# Ranking nanobody variants against a uracil DNA glycosylase superfamily protein

The target is a uracil DNA glycosylase superfamily protein from Gammaproteobacteria.

Target sequence: MTKAASEQVTSVGYLGAARPRLALYLPHRPNGLAQLARAPSSQELVAANSNHWRKIVTLLSKVTSPDADDWRSFRDEELFLQTALCFAPALSHTALWHWIGGKDNLKRFSTLNHHAQPLPDCPTVSIDPDRHLLLTPYPDYRQLSNSVVENIRTALGQHGFYRQ

Starting nanobody, numbered sequentially along the chain: ELQLVESGGGLVQAGGSLTVSCAASGRISSYKRVGWSRQAPGKERELVAVILSSGGIYYADTVKGRFTISRDNAKNTLYLQMNSLKPEDTAMYYCAAGNSFDLDYDYWGQGTQVTVSG

The two are predicted to dock like this:
């Protein structure tokens, strides 16, 4: 694979930090992905796309922000310095944690072996701490309510996600 | 309150071109984003093209390379030049302006119908 062809594949499938604390895997790409990937911006992603992408950016920010109460500042200033969106059905080799959103999306990861277990108080969410893998429904507000986000944050925190 | 009025819609043959315009009652350059969205029957409204206050211009992937958004700040007018039109481009086209990047648009026009035959 030539360098040019490899760069084309990468720009189609990835948006955010090169070594993210967490990568969120989604099945569908936003508008303007190639342009956004060159200078990632949560504000431009949201502005160039539908309300669906505003919800994704919001939920990613709420889950990954070190301070739960300061997620808007994290969204605007840090999100794509610390996290990434991935659209290929393969886990990034450089991400520390992997969040696969959606049961149908999970089926795309044909070679993925995991032992994710449901959270006790939130059975729609599963975690595999050894693989640093988080499995949820597709990110939307109905499926990932504030209560569900709180449970996800608690589980990630128990496994060291928010520690330096 | 900002008023937005679209014009220039109509019937056009596949492969043809059309320009739609949006006249604004005030300064569109003061908004965080201004742009065009469209809605086909039975479908959700979708973004077509947007100009951001940062200077960024974005297009829906389905129209990129065929459509060009522009604005004339002196006339407070937003344009969408549509080339190589396809039947799938048939929709009501709406002009919109918003004061934020992360909330819904604050102002919408009434829309202008574009119908692509053939």
């Amino acid at each position: 694979m030539t360098k040019a062809a490899s760069e084309q594949v990468t720009s189609v499938g990835y948006l955010g930090a090169a070594r993210p604390r967490l990568a969120l895997y989604l099945p569908h790409r936003p508008n303007g992905l190639a342009q956004l990937a060159r200078a990632p911006s949560s504000q431009e992603l949201v502005a160039a796309n539908s309300n669906h992408w505003r919800k994704i950016v919001t939920l990613l920010s709420k889950v990954t922000s070190p301070d739960a109460d300061d997620w808007r500042s994290f969204r605007d200033e840090e999100l794509f310095l610390q996290t990434a969106l991935c659209f290929a059905p393969a886990l990034s080799h450089t991400a520390l944690w992997h969040w696969i959103g959606g049961k149908d999306n999970l089926k795309r990861f044909s070679t993925l072996n995991h032992h994710a277990q449901p959270l006790p108080d939130c059975p729609t969410v599963s975690i595999d701490p050894d693989r640093h893998l988080l499995l949820t429904p597709y990110p939307d507000y109905r499926q990932l309510s504030n209560s569900v986000v709180e449970n996800i944050r608690t589980a990630l925190g128990q496994h060291g996600f928010y520690r330096q | 309150e900002l008023q937005l009025v679209e014009s220039g819609g109509g019937l056009v043959q596949a492969g043809g071109s059309l320009t739609v315009s949006c006249a604004a009652s005030g300064r569109i350059s003061s908004y965080k984003r201004v742009g065009w969205s469209r809605q086909a029957p039975g479908k959700e409204r979708e973004l077509v093209a947007v100009i951001l206050s940062s200077g960024g211009i974005y297009y829906a992937d389905t129209v990129k390379g065929r459509f060009t958004i522009s604005r004339d700040n002196a006339k407070n007018t937003l344009y969408l030049q549509m080339n190589s039109l396809k039947p799938e481009d048939t929709a009501m086209y709406y002009c919109a302006a918003g004061n934020s990047f992360d909330l819904d648009y604050d102002y919408w026009g009434q829309g202008t119908q574009v119908t692509v035959s053939g």

All structures and outcomes here are computed predictions, and none has been checked by experiment.

## Trial 1: Tyrosine in place of Arg33

The starting nanobody is the first template, the design a mutation must beat to be carried forward. Its Arg33, in CDR1, grazes target Val46 and Ala47. Tyrosine here leaves the nanobody a much weaker predicted binder. No reliable pose emerges, but a rigid, neutral ring may be a poor substitute for flexible, charged arginine beside this target helix.

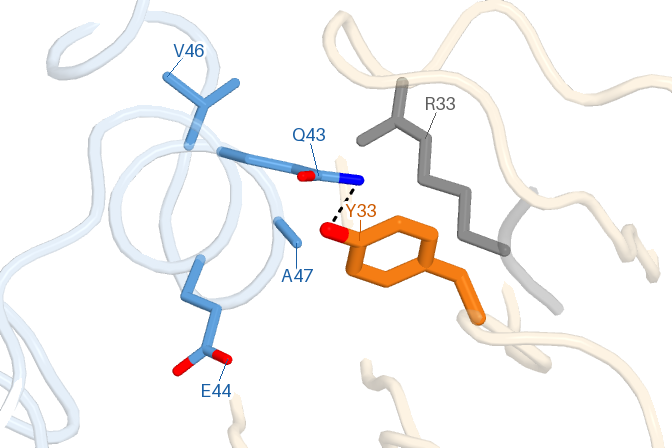
Tyrosine (orange) in place of binder Arg33 (gray), with target Gln43, Glu44, Val46 and Ala47 in blue. Throughout, dashed lines are the polar contacts of just the one model drawn; some don't hold up in repeat predictions, and the text doesn't count them.

## Trial 2: Glycine in place of Tyr105

Tyr105, in the binder's CDR3, makes no consistent contact with the target. The glycine variant is predicted to bind far less avidly than the template. It cannot be placed with confidence, and direct contacts do not explain the loss. Trading a large ring for flexible glycine may unsettle the loop.

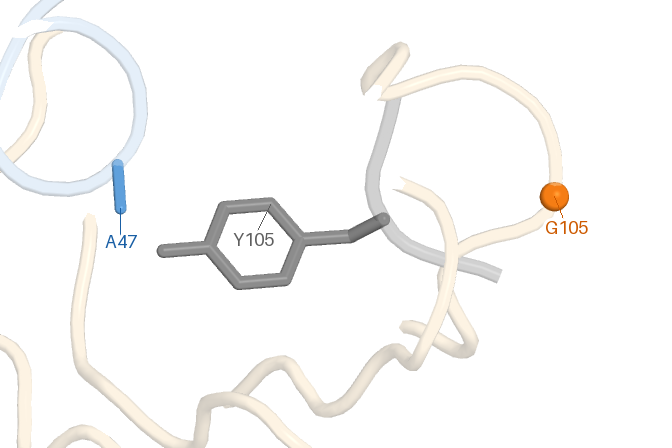
Glycine in place of binder Tyr105, overlaid on the template's pose, with target Ala47.

## Trial 3: Phenylalanine in place of Asp104

The neighboring CDR3 residue, Asp104, lightly brushes target Asn51. Phenylalanine here is likely a setback. The variant's binding position is uncertain, though a bulky hydrophobic ring plausibly suits the target's polar amide less well than aspartate does.

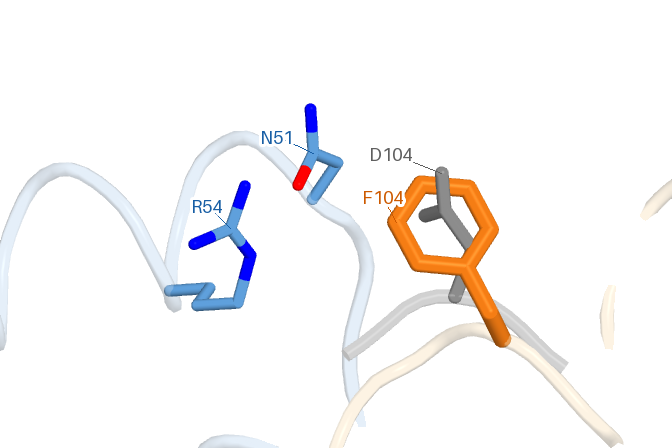
Phenylalanine in place of binder Asp104, with target Asn51 and Arg54.

## Trial 4: Glutamate in place of Arg33

This mutation reverses the charge of binder Arg33, at the fringe of target Val46 and Ala47. Scoring against the target places it far below the template. No dependable complex is predicted. Like tyrosine, glutamate lacks arginine's positively charged tip, which may be what this position needs.

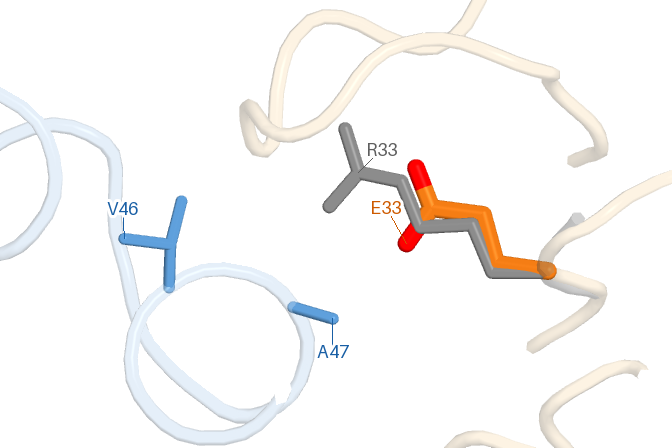
Glutamate in place of binder Arg33, overlaid on the template's pose, with target Val46 and Ala47.

## Trial 5: Arginine in place of Tyr59

Binder Tyr59, in CDR2, skims the target loop at Asn31 and Gly32. Arginine here is expected to leave the nanobody a weaker binder. The pose is unresolved, and such faint original contacts explain little. The ring may instead help support CDR2.

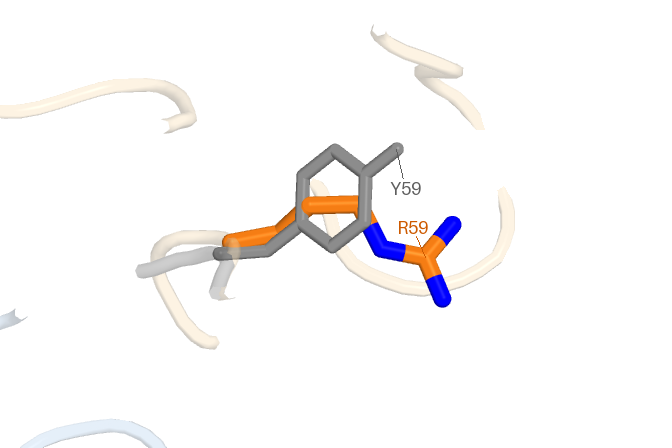
Arginine in place of binder Tyr59, with no target residue near enough to draw.

## Trial 6: Lysine in place of Gly56

Gly56, also in CDR2, has no side chain and no lasting contact with the target. The lysine variant is predicted to bind more avidly than the template, and becomes the new template.

Lys56 lies against Glu44 on a target helix and forms a salt bridge with it. Two hydrogen bonds disappear: binder Ser54 to target Glu44, and the backbone of binder Asp102 to target Arg54. The pairing of opposite charges and the added packing apparently outweigh those losses.

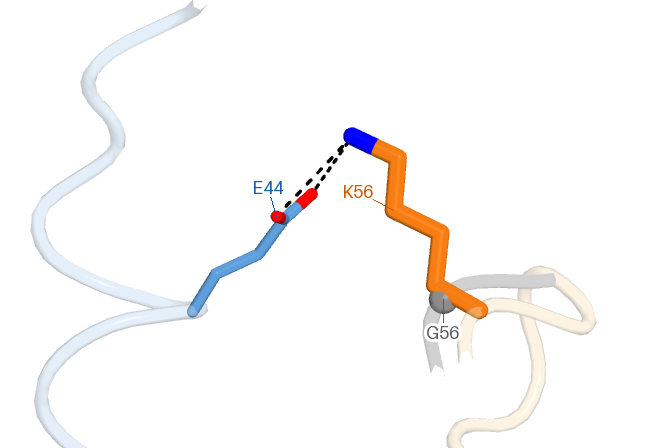
Lysine in place of binder Gly56, with target Glu44.

## Trial 7: Isoleucine in place of Tyr58

Tyr58, in CDR2, rests against target Gln35, Leu36, Glu44 and Ala48, and hydrogen-bonds to Glu44. Isoleucine here is likely a setback.

Ile58 keeps target Gln35, Leu36 and Ala48 and adds Asn31 and Gly32, but loses Glu44. Binder Ser54 regains its hydrogen bond to Glu44, and Lys56 bonds to the target backbone at Arg38 and Ala39. Meanwhile, binder Ile57 and Asp61 lose their hydrogen bonds to target Gln35 and Gly32, respectively. The rearranged contacts seem unable to make up for tyrosine's ring and hydroxyl.

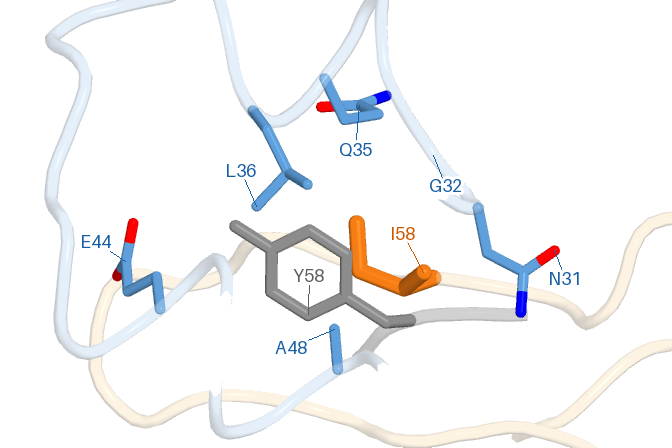
Isoleucine in place of binder Tyr58, with target Asn31, Gly32, Gln35, Leu36, Glu44 and Ala48.

## Trial 8: Histidine in place of Tyr59

Binder Tyr59 still only skims target Asn31 and Gly32. Scoring places histidine about level with the template, so tyrosine stays. His59 retains a faint contact with Asn31. Since arginine fares worse on the earlier template, an aromatic ring may be what counts here.

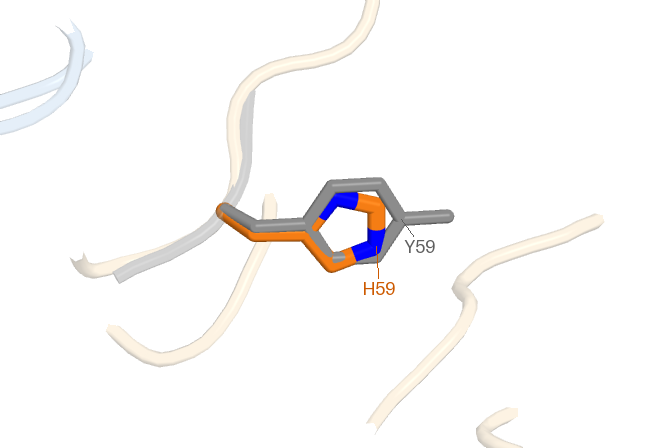
Histidine in place of binder Tyr59, with no target residue near enough to draw.

## Trial 9: Asparagine in place of Ile57

Binder Ile57, in CDR2, hydrogen-bonds through its backbone to target Gln35. Asparagine leaves the nanobody about as good a predicted binder, and is not adopted. The bond persists, presumably because it does not rely on the side chain.

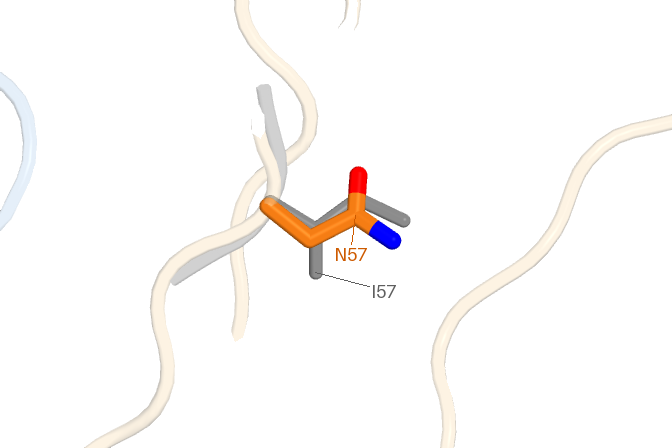
Asparagine in place of binder Ile57, with no target residue within drawing range.

## Trial 10: Leucine in place of Arg33

In the current template, binder Arg33 hydrogen-bonds to the backbone of target Ala47. The leucine variant is expected to bind far less avidly. It yields no trustworthy pose. Leucine's side chain cannot donate a hydrogen bond, and the tyrosine and glutamate results also suggest a need for arginine's long reach and charged donor group.

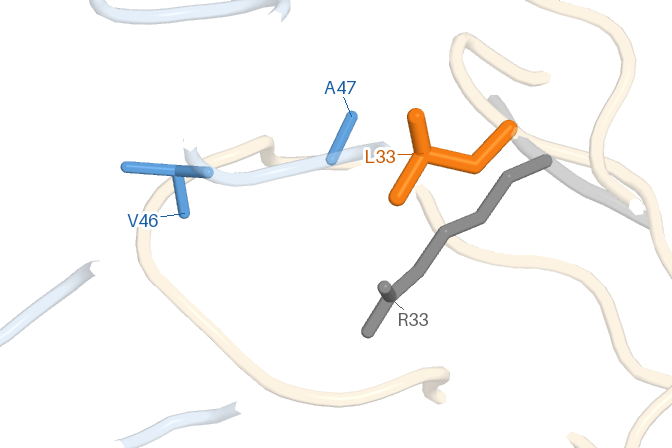
Leucine in place of binder Arg33, with target Val46 and Ala47.

## Trial 11: Threonine in place of Tyr58

Binder Tyr58 bridges two helical stretches of the target, one bearing Gln35 and Leu36, the other Glu44 and Ala48. Threonine here is likely a major setback. The complex is left uncertain. Threonine keeps a hydroxyl, but is probably too short to reach Glu44 or fill the ring's space.

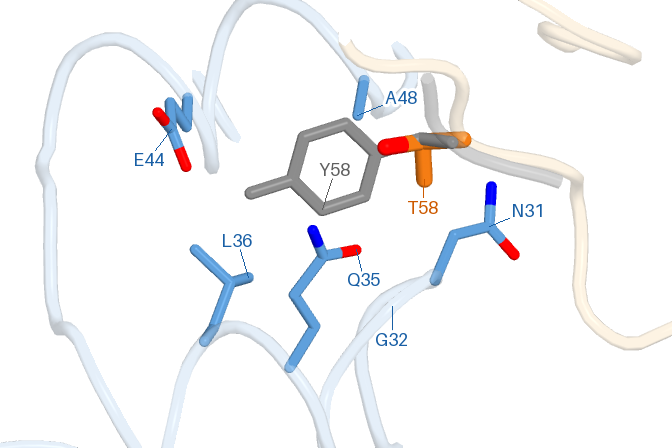
Threonine in place of binder Tyr58, with target residues including Gln35, Leu36, Glu44 and Ala48.

## Trial 12: Leucine in place of Tyr58

Leucine preserves some of binder Tyr58's hydrophobic bulk but has no hydroxyl for target Glu44. Scoring places it far below the template. No convincing pose results, suggesting that hydrophobicity alone is insufficient. The contacts do not explain why its isomer, isoleucine, loses less.

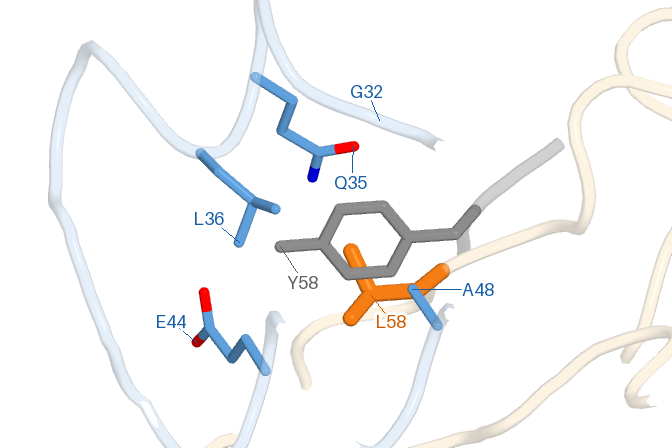
Leucine in place of binder Tyr58, with target Gly32, Gln35, Leu36, Glu44 and Ala48.

## Trial 13: Glutamine in place of Tyr58

Glutamine puts a flexible amide where binder Tyr58 meets target Leu36, Glu44 and their neighbors. The mutation leaves the nanobody a much weaker predicted binder. Its placement is unreliable. An amide could in principle bond to Glu44, so the missing aromatic surface probably matters too.

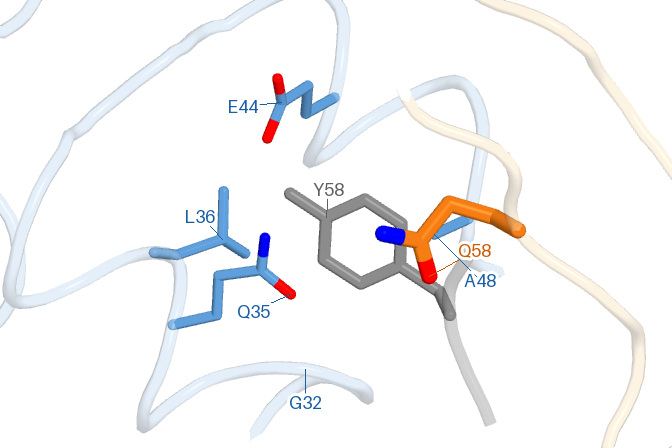
Glutamine in place of binder Tyr58, with target Gly32, Gln35, Leu36, Glu44 and Ala48.

## Trial 14: Histidine in place of Ile57

This mutation brings a polar ring to binder position 57, whose backbone bonds to target Gln35. The variant is predicted to bind about as well as the template, which keeps isoleucine. As with asparagine, the bond survives, supporting the view that this position contributes mainly its backbone.

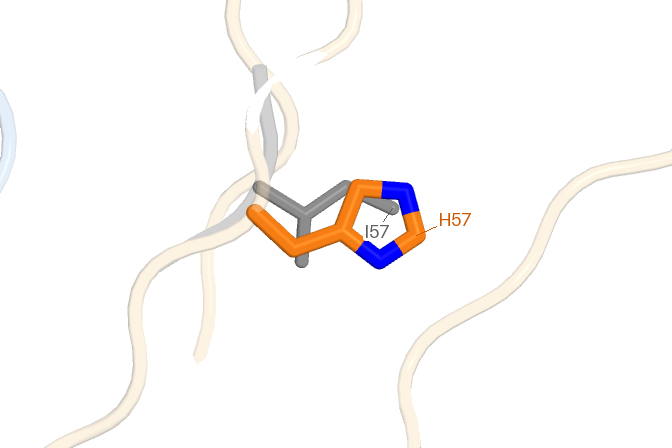
Histidine in place of binder Ile57, with no target residue close enough to show.

## Trial 15: Phenylalanine in place of Lys56

Binder Lys56 forms the salt bridge with target Glu44. Phenylalanine here is likely a large setback. The variant has no well-defined pose. A neutral ring cannot pair with glutamate's charge, and its bulk may also crowd the site.

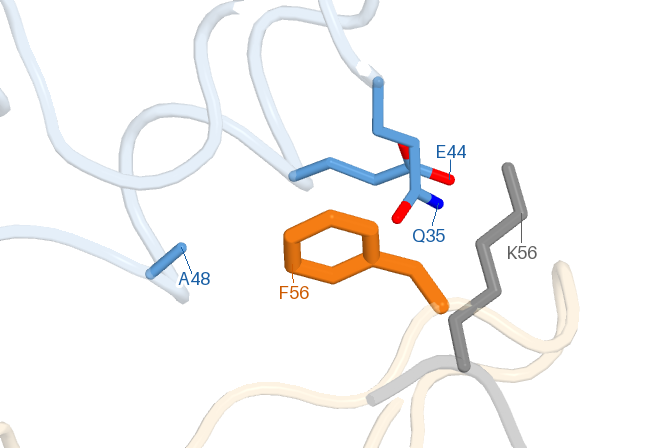
Phenylalanine in place of binder Lys56, with target Gln35, Glu44 and Ala48.

## Trial 16: Arginine in place of Tyr58

Arginine brings a positive charge where binder Tyr58 hydrogen-bonds to target Glu44. Scoring places it far below the template. No binding arrangement is predicted with confidence. A nearby opposite charge is apparently not enough, perhaps because target Leu36 and Ala48 are better covered by a ring.

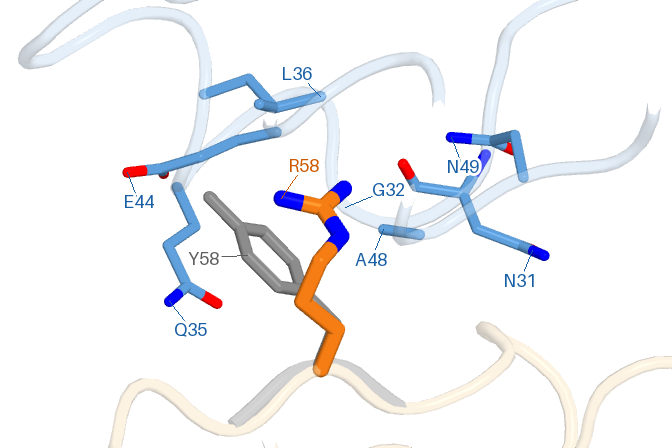
Arginine in place of binder Tyr58, overlaid on the template's pose, with target residues including Gln35, Leu36, Glu44 and Ala48.

## Trial 17: Tyrosine in place of Lys56

Tyrosine offers target Glu44 a hydroxyl instead of binder Lys56's charged amine. It leaves the nanobody a much weaker predicted binder. The pose is again uncertain. As with phenylalanine, lost charge and added rigid bulk are the likely causes.

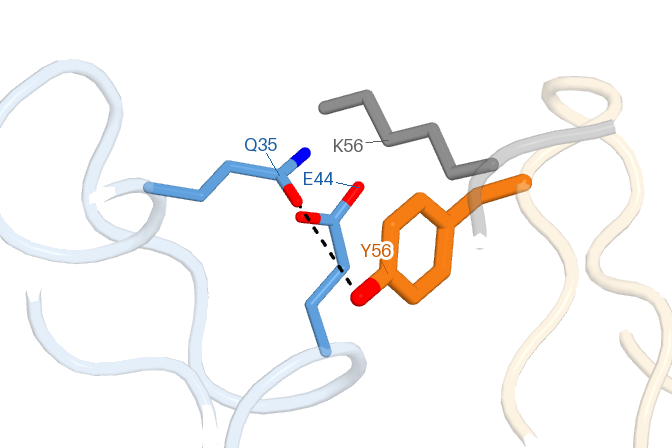
Tyrosine in place of binder Lys56, with target Gln35 and Glu44.

## Trial 18: Proline in place of Leu103

Binder Leu103, in CDR3, makes only glancing contact with target Arg54. The proline variant is predicted to bind far more avidly than the template, and replaces it.

Pro103 nestles against target Val46, Ser50 and Asn51, while binder Asp104 gains a hydrogen bond to Asn51. Proline restricts backbone rotation, so it may hold CDR3 in a shape that presents both residues to the target.

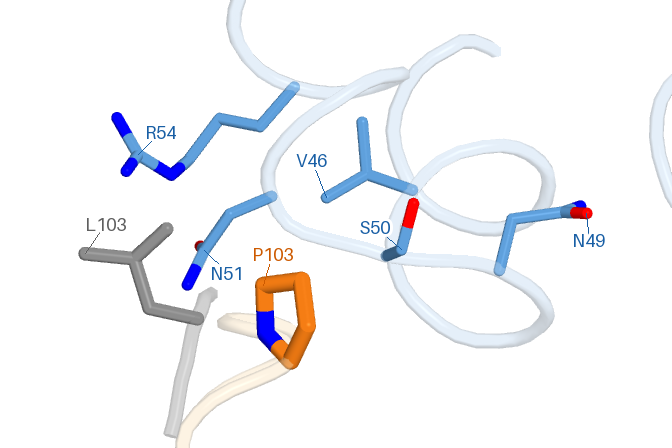
Proline in place of binder Leu103, with target Val46, Asn49, Ser50, Asn51 and Arg54.

## The final design

The best design carries lysine in place of Gly56 and proline in place of Leu103. It ranks far above the start, with a confidently predicted interface.

Final sequence: ELQLVESGGGLVQAGGSLTVSCAASGRISSYKRVGWSRQAPGKERELVAVILSSGKIYYADTVKGRFTISRDNAKNTLYLQMNSLKPEDTAMYYCAAGNSFDPDYDYWGQGTQVTVSG

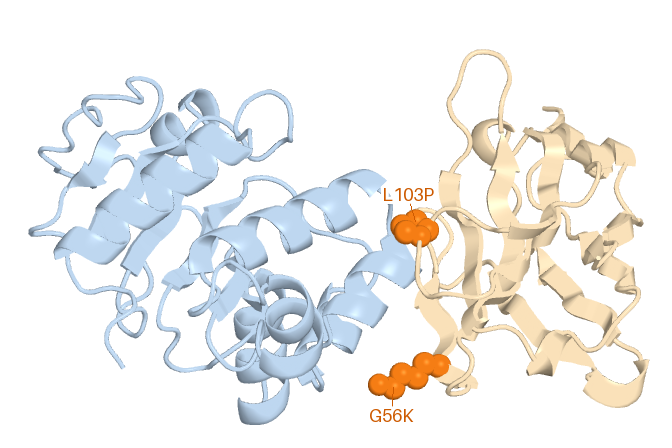
The final complex, with the target pale blue, the binder pale orange, and binder Lys56 and Pro103 as orange spheres.

## What this target wants from a binder

The predictions favor a CDR2 that engages target Glu44 through a flexible positive side chain, Lys56, and a hydroxyl-bearing ring, Tyr58, which also covers target Gln35, Leu36 and Ala48. They favor binder Arg33 for bonding to the backbone of target Ala47, and compact Pro103 with polar Asp104 against target Asn51.

Binder Leu47, Leu52 and Phe101 add hydrophobic packing along target Gln43 to Ala48, and binder Asp61 bonds to target Asn31 and Gly32, though no trial varies them. Binder position 57 accepts both polar substitutes tried, and position 59 accepts histidine.

In the binder, the predictions argue against replacing Arg33 or Tyr58, and against aromatic rings at 56, arginine at 59 and phenylalanine at 104. They also disfavor glycine in place of Tyr105, even though that tyrosine has no regular contact with the target.